# Fitting a nanobody to a strand and a helix

How can one binder satisfy an exposed strand, whose backbone offers hydrogen bonds, and a helix that mixes greasy side chains with charged ones? This site on an HTH iclR-type domain-containing protein poses that problem.

Target sequence: MNWLDRLSVRELRALRFLREKPQGASLKEISDSLGIPPSSAHGLMQKLLALNLVDKNGQGKYYLTKAGEQVLEKIGAIITG

Starting nanobody: EVQLVESGGGTVQPGGSLRLSCEVSGTLPHPLGYGWDRQAPGKQRELVATINSYGRTKYADSVKGRFAISRDKDKNTVYLEMNNLKPEDTAVYYCDVLSYDYETETYLLSWGQGTQVTVSS

Co-folded model of the target and the binder:
Amino acid sequence: MNWLDRLSVRELRALRFLREKPQGASLKEISDSLGIPPSSAHGLMQKLLALNLVDKNGQGKYYLTKAGEQVLEKIGAIITG
Amino acid sequence: EVQLVESGGGTVQPGGSLRLSCEVSGTLPHPLGYGWDRQAPGKQRELVATINSYGRTKYADSVKGRFAISRDKDKNTVYLEMNNLKPEDTAVYYCDVLSYDYETETYLLSWGQGTQVTVSS
């Protein structure tokens, strides 16, 4: 039985960007950082919210959850060594 | 579909040893590496050890020098040797695999249902 998170490279880049933003990041900041349109950044964030890898505060800023931090830690440990 | 089945858990006294096994079967995209996580009751899941496809290992500070991860490519099995076990090592241990699916251009992190390790006197 398989328990999985399926993440694109772009989704991983978004998570890495948010890790550097402990106060959170706006959709515009995410869009600008990834070099993608705001509508694409919104779609990315909706998926990451649904996976509980990010959360959104009352000011519209996105930040990593503990689960998001843990996924990045595991992937980074395997990929970079 | 990939399946990971952990085994080898049990109850031991402090200072004891256990060897966990993880058999990986089914359809697996290109594997990049394997690992073990653990979760104690009321605690957050934490990384224990990883081994990548080149054989490089990493460990949590709390287990360095006591645990060793290894892999048998012929049996498609990942191991965790646990020595000098302590009560704080009590947890459910999960095996995982990170793979890359070239068809969908995505990373997959898959894991099993876990095996219980209990360290008590």
């Amino acid at each position: 039985m398989n328990w999985l998170d399926r993440l694109s490279v772009r989704e991983l880049r978004a998570l890495r960007f948010l890790r550097e933003k402990p106060q959170g990041a706006s959709l515009k900041e995410i869009s600008d950082s990834l070099g993608i349109p705001p509508s694409s950044a919104h779609g990315l964030m909706q998926k990451l919210l649904a996976l509980n890898l990010v959360d959104k505060n009352g000011q519209g800023k996105y930040y990593l959850t503990k689960a998001g931090e843990q996924v990045l830690e595991k992937i980074g440990a395997i990929i970079t060594g | 579909e990939v399946q990971l089945v952990e085994s080898g858990g049990g109850t031991v006294q402090p200072g004891g040893s256990l060897r966990l096994s993880c058999e990986v079967s089914g359809t697996l995209p290109h594997p990049l590496g394997y690992g073990w996580d653990r979760q104690a009751p009321g605690k957050q899941r934490e990384l224990v050890a990883t081994i990548n496809s080149y054989g490089r290992t990493k460990y949590a500070d709390s287990v360095k020098g006591r645990f060793a991860i290894s892999r048998d490519k012929d049996k498609n099995t990942v191991y965790l040797e646990m020595n000098n076990l302590k009560p704080e090592d009590t947890a459910v241990y999960y095996c995982d695999v990170l793979s890359y699916d070239y068809e969908t251009e995505t990373y997959l992190l898959s894991w099993g249902q876990g095996t219980q390790v209990t360290v008590s006197s």

All structures and binding effects here are computed predictions, with no experimental measurement behind them. Numbering runs sequentially along each chain and follows no antibody scheme. Residues belong to the nanobody unless marked as the target's. Each trial modifies the current lead, initially the starting design.

## The binding loops and the target helix

Trial 1: What do L32G in CDR1, K58Y in CDR2 and D96S in CDR3 do together?

Result: Predicted affinity falls sharply, and the complex cannot be modelled reliably. Originally, D96 forms a salt bridge with target K74, K58 rests against target A77 and G81, and L32 grazes target I78. Serine cannot replace the negative charge, a plausible cause, though no change is isolated.

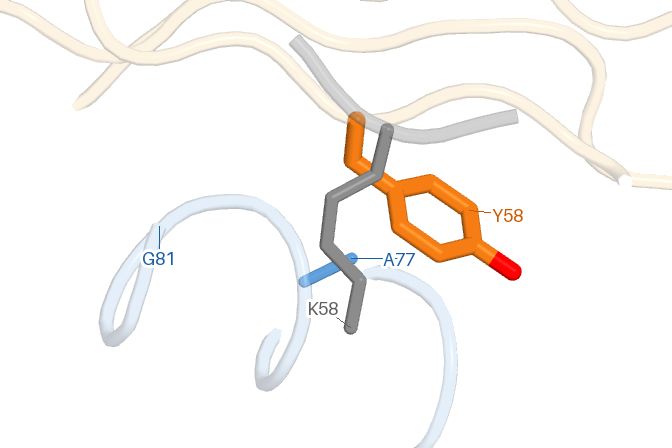
K58Y beside target A77 and G81, with the old side chain gray, the new one orange and target residues blue. Dashes in these pictures mark polar contacts in a single prediction; a bond that most other predictions lack is treated as absent in the text.

Trial 2: How does CDR3 respond to L98Q and L108K?

Result: Predicted binding is much weaker, with no dependable pose. In the current lead, L98 nestles against target I75, I78 and I79, and L108 lies along target R6. Polar glutamine probably suits the isoleucines poorly, and lysine may repel the arginine.

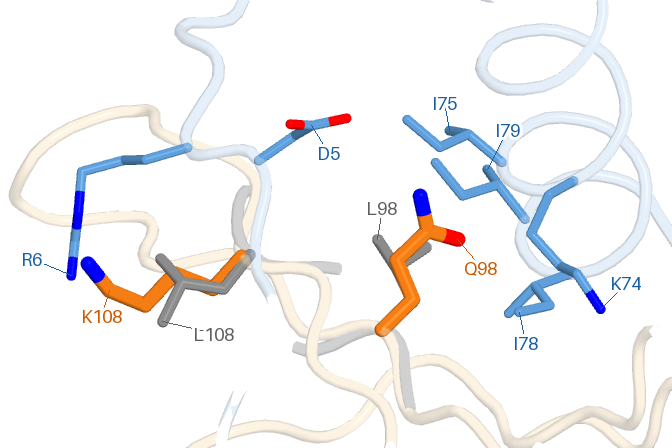
L98Q and L108K overlaid on the earlier pose, near target R6, I75, I78 and I79.

Trial 3: What about L98M alone?

Result: It comes out behind in the prediction. Methionine keeps target I75 and I78 but trades target I79 for K74, and framework W111 loses its backbone hydrogen bond to target W3. Both side chains are hydrophobic, so leucine's branched shape seems to matter.

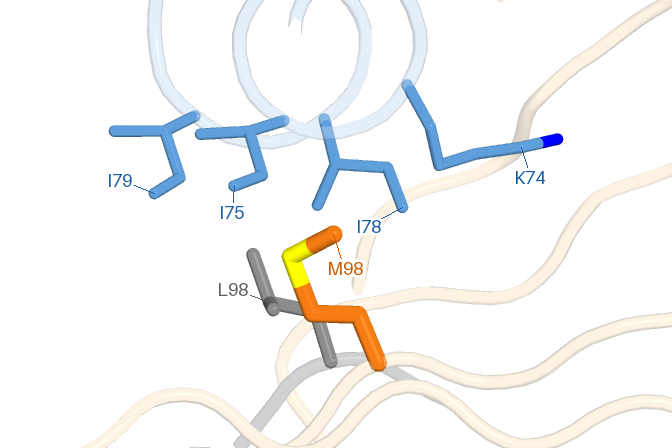
L98M among target K74, I75, I78 and I79.

## CDR3 along the target strand, and the neighbouring loops

Trial 4: Where do the CDR3 changes D101E, L108I and S110M take the design?

Result: Predicted affinity rises, and this becomes the current lead. E101 preserves the salt bridge to target R6, while I108 and M110 both settle against target L4, which serine only brushed. Covering that leucine may outweigh the losses, including T106's hydrogen bond to target R6 and L98's contact with target I79.

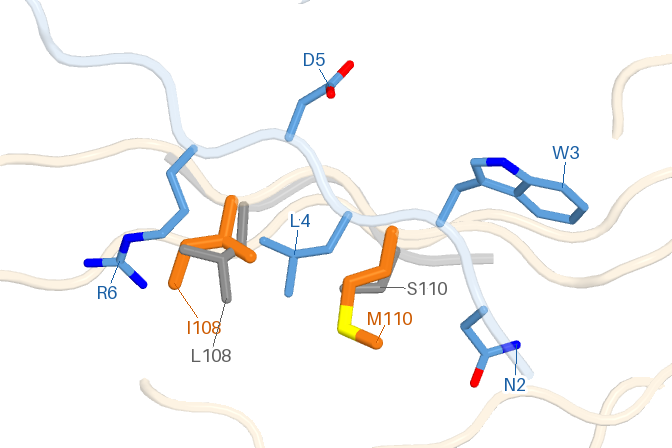
L108I and S110M alongside target N2 through R6.

Trial 5: What follows from pairing L98Q with Y100F in CDR3?

Result: The pair lands far behind in the prediction. Q98 still touches target I75 and I78, and F100 sits more firmly on target V9 than tyrosine did. The likely cost is burying a polar amide among side chains that cannot hydrogen-bond to it.

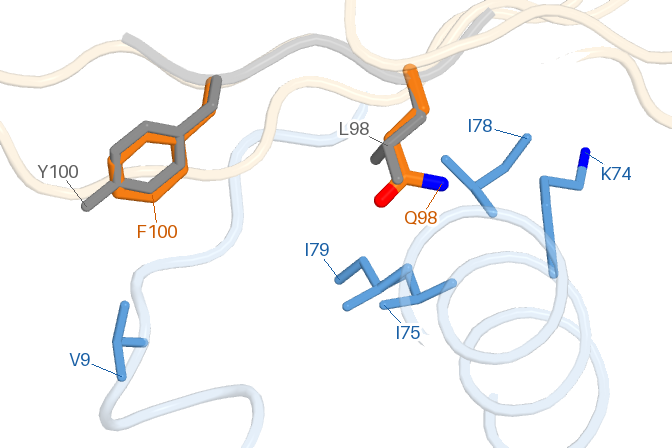
L98Q and Y100F with target V9, I75, I78 and I79.

Trial 6: How do G33D, K58N and I108N, one in each CDR, fare?

Result: Predicted binding weakens greatly, leaving no trustworthy model. Beforehand, G33 skims target I78, K58 meets target A77 and G81 and hydrogen-bonds to target T80, and I108 covers target L4 and R6. Aspartate may crowd the helix, while the asparagines may sacrifice reach and hydrophobic cover.

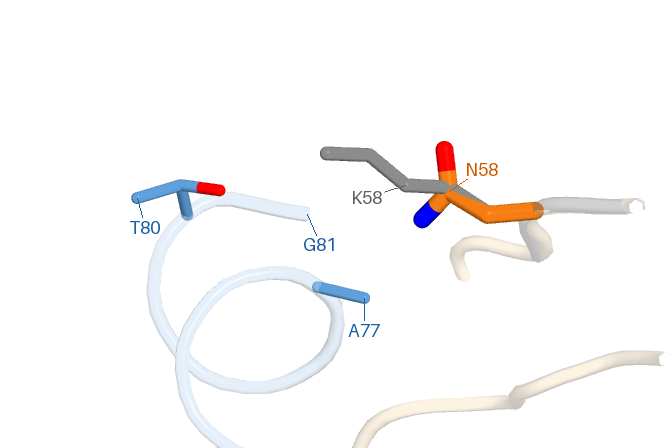
K58N overlaid on the earlier pose, with target A77, T80 and G81.

Trial 7: What happens with L98A and Y107F in CDR3?

Result: Predicted affinity drops steeply. Alanine retains target I78 but no longer reaches target I75. F107 keeps the backbone bond to target L7 and the contact with target L12, but loses target I79. Both changes trim atoms, probably leaving the helix less well covered.

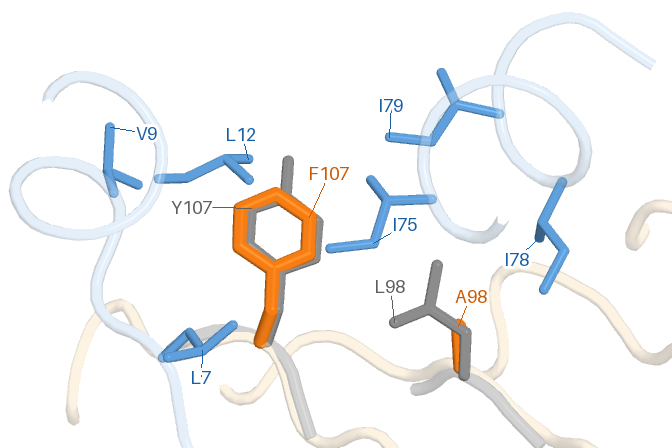
Y107F and L98A with target L7, L12, I75, I78 and I79.

Trial 8: Does K58R in CDR2 make a difference?

Result: Predicted binding is essentially unchanged, so lysine stays. Arginine remains against target A77 but gives up target G81 and the hydrogen bond to target T80, while M110 picks up target N2. The lost contacts appear to be minor or compensated.

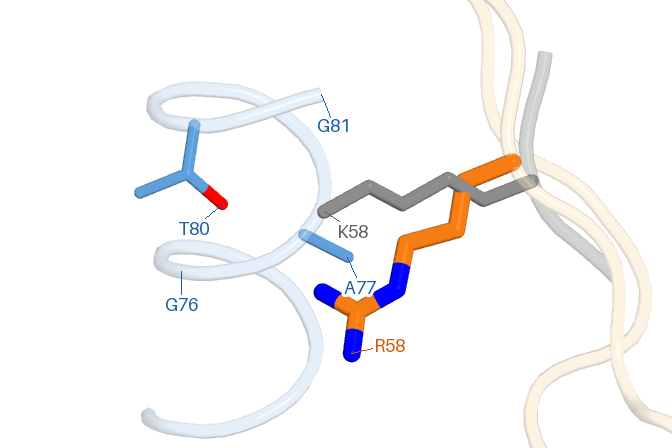
K58R near target G76, A77, T80 and G81.

## CDR1 beside the helix, and the middle of CDR3

Trial 9: What does G35N do in CDR1?

Result: Predicted binding is stronger, and N35 joins the current lead. Glycine hardly reached target K74, whereas asparagine hydrogen-bonds to that residue's backbone and leans on target I78. L98 also regains target I79. These gains apparently outweigh framework R45 losing its bond to target Q70 and approaching the like charge of target K74.

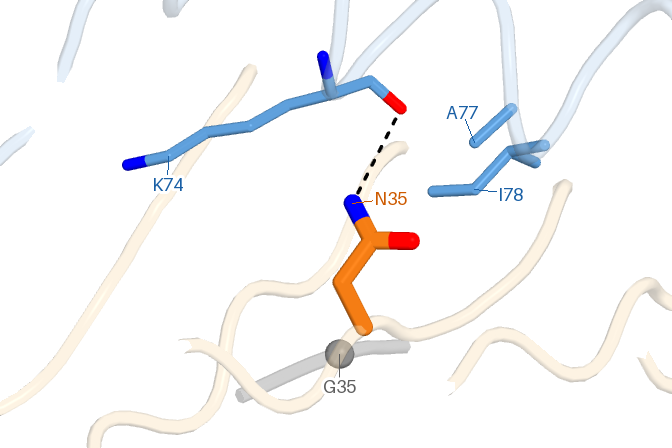
G35N beside target K74, A77 and I78.

Trial 10: How does N35V fare alongside E101R and Y107E in CDR3?

Result: Predicted affinity falls a long way, and the nanobody shifts position. V35 touches target K74 and I78 without asparagine's hydrogen bond. R101 loses the salt bridge to target R6, and E107 leaves target L7, L12 and I79 to pair with target R16. That new salt bridge seems poor compensation.

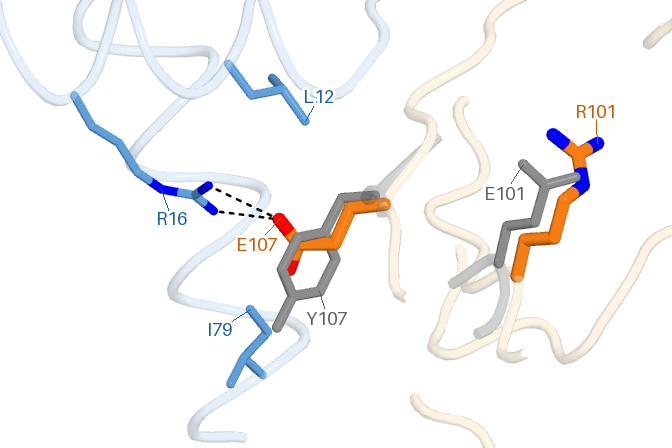
Y107E and E101R with target L12, R16 and I79, the old binder overlaid on the new pose.

Trial 11: What comes of Y34W in CDR1 with Y107R in CDR3?

Result: The variant finishes far behind in the prediction. Either ring at position 34 only grazes target I78. R107 holds target L7 and L12 but loses target I79, suggesting that a flexible, charged chain substitutes poorly for tyrosine in these greasy surroundings.

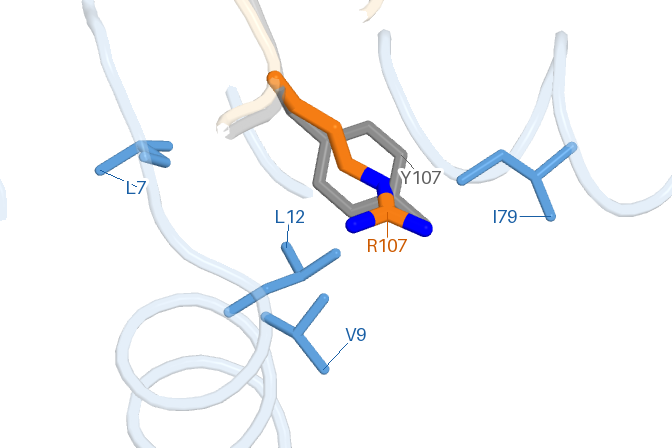
Y107R among target L7, V9, L12 and I79.

Trial 12: And G33L alone, in CDR1?

Result: Predicted binding is far weaker, and no reliable pose emerges. Glycine makes only glancing contact with target I78, so lost contacts explain little. The position may lack room for a side chain, or the loop may need glycine's backbone freedom. Either would also fit G33D in trial 6.

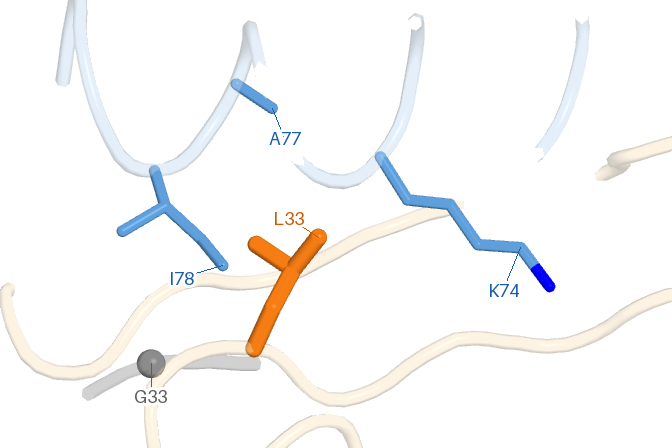
G33L near target K74, A77 and I78.

Trial 13: What is the effect of Y34F and N35D in CDR1?

Result: Predicted affinity falls heavily. Position 34 stays marginal, but D35 loses the bond to target K74's backbone and scarcely meets target I78. Asparagine's side chain can donate a hydrogen bond to a backbone carbonyl and charged aspartate's cannot, which may explain why similar shapes fare so differently.

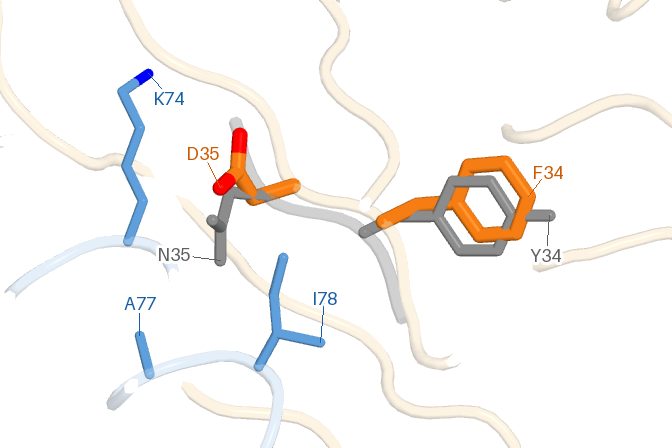
N35D and Y34F with target K74, A77 and I78.

Trial 14: How do P31I in CDR1 and Y100F in CDR3 compare with the current lead?

Result: They come out ahead in the prediction, and both are carried forward. F100 rests on target V9, which tyrosine only skimmed, and E105 gains a backbone bond to that valine. Position 31 has no lasting target contact either way, though replacing proline could help indirectly. Y100F's presence here points to L98Q as the liability in trial 5.

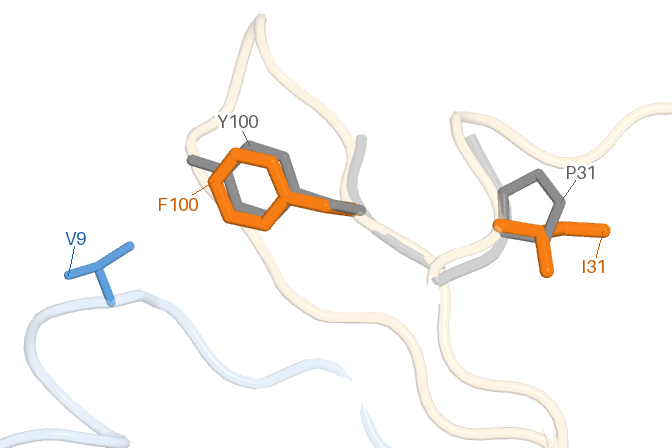
Y100F and P31I, shown with target V9.

## Across the strand and helix

Trial 15: What do Y34W and N35M in CDR1 yield with I108Q in CDR3?

Result: Predicted binding is weaker. W34 stays peripheral, M35 touches target K74 and I78 without the hydrogen bond, and Q108 loosens its hold on target L4 and R6. A new backbone bond from L109 to target L4 apparently does not make up the difference.

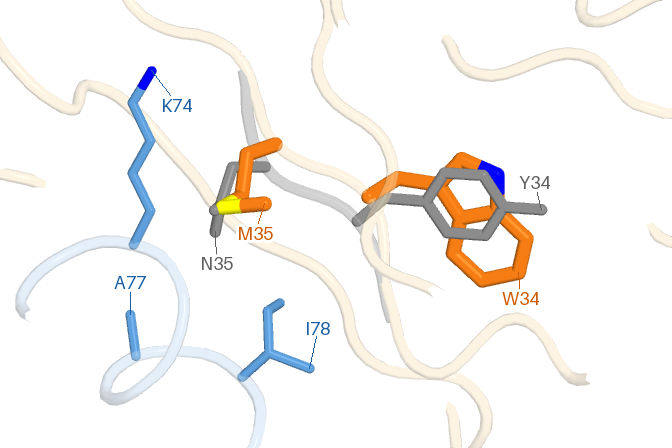
N35M and Y34W beside target K74, A77 and I78.

Trial 16: What about T50G in CDR2 with E105A and L109F in CDR3?

Result: A large fall in predicted affinity follows. A105 and F109 preserve the backbone bonds to target V9 and D5, and F109 still meets target K74. Glycine, however, forfeits threonine's contacts with target A77 and I78. That gap may be responsible, though phenylalanine's bulk or the lost charge could contribute.

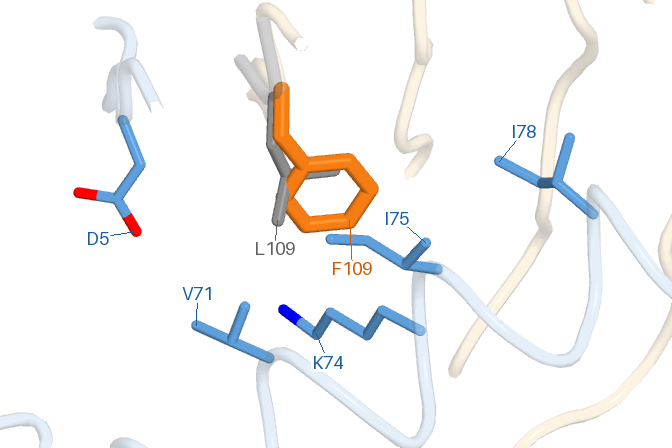
L109F among target D5, V71, K74, I75 and I78.

Trial 17: How does CDR3 take E105Y and M110D?

Result: Predicted binding becomes much weaker. Y105 maintains the backbone bond to target V9, but D110 lets go of target N2 and L4. Backbone bonds from the nanobody's L4 and W111 to target N2 and W3 also disappear. Methionine's nonpolar chain may help hold this end of the pairing together.

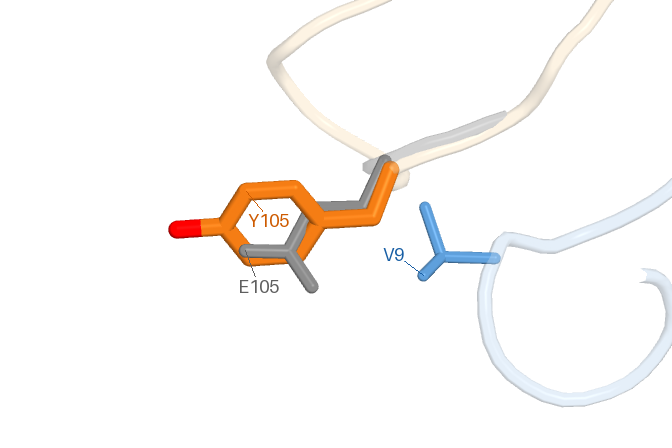
E105Y next to target V9.

Trial 18: Where does L32D in CDR1, with T106E and Y107N in CDR3, leave the design?

Result: It trails far behind in the prediction. D32, like leucine, only brushes target I78, and E106 gains a salt bridge to target R6. N107 still bonds to target L7's backbone but abandons target V9, L12 and I79, while framework D37 loses its salt bridge to target K74. Removing the aromatic ring is a likely cost.

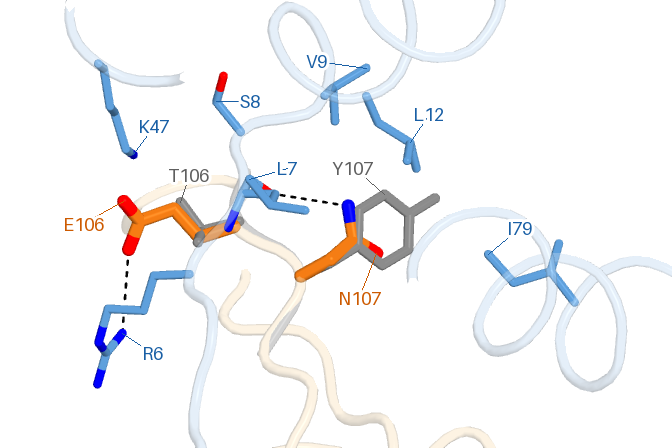
Y107N and T106E with target R6, L7, V9, L12 and I79.

## The whole interface

The best design comes from trial 14 and carries P31I, G35N, Y100F, D101E, L108I and S110M. Its predicted binding is far stronger than the starting nanobody's, and its interface is modelled with confidence.

Final sequence: EVQLVESGGGTVQPGGSLRLSCEVSGTLPHILGYNWDRQAPGKQRELVATINSYGRTKYADSVKGRFAISRDKDKNTVYLEMNNLKPEDTAVYYCDVLSFEYETETYILMWGQGTQVTVSS

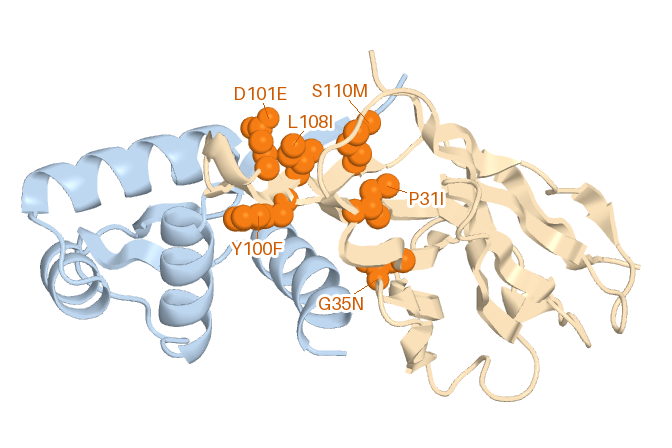
The final complex, with the target pale blue, the binder pale orange and side chains that differ from the start as orange spheres.

Along the strand, the predictions favor backbone pairing from binder positions 105, 107, 109 and 111 to target V9, L7, D5 and W3. Hydrophobic side chains reinforce it, with I108 and M110 over target L4 and F100 on target V9, though these were only tested in combinations. Tyrosine at 107 spans target V9, L12 and I79.

Along the helix, they favor leucine at 98 against the target's isoleucines, a hydrogen-bond donor such as asparagine at 35, threonine at 50 and glycine at 33. Acidic residues complement the target's positive charges, D37 and D96 at target K74 and E101 at target R6. Position 58 accepts lysine or arginine.

The predictions argue against side chains at 33, shorter, polar or unbranched replacements at 98, and polar residues at 108 or 110. Every variant that replaces N35 or Y107 also loses predicted affinity, even when it gains a salt bridge.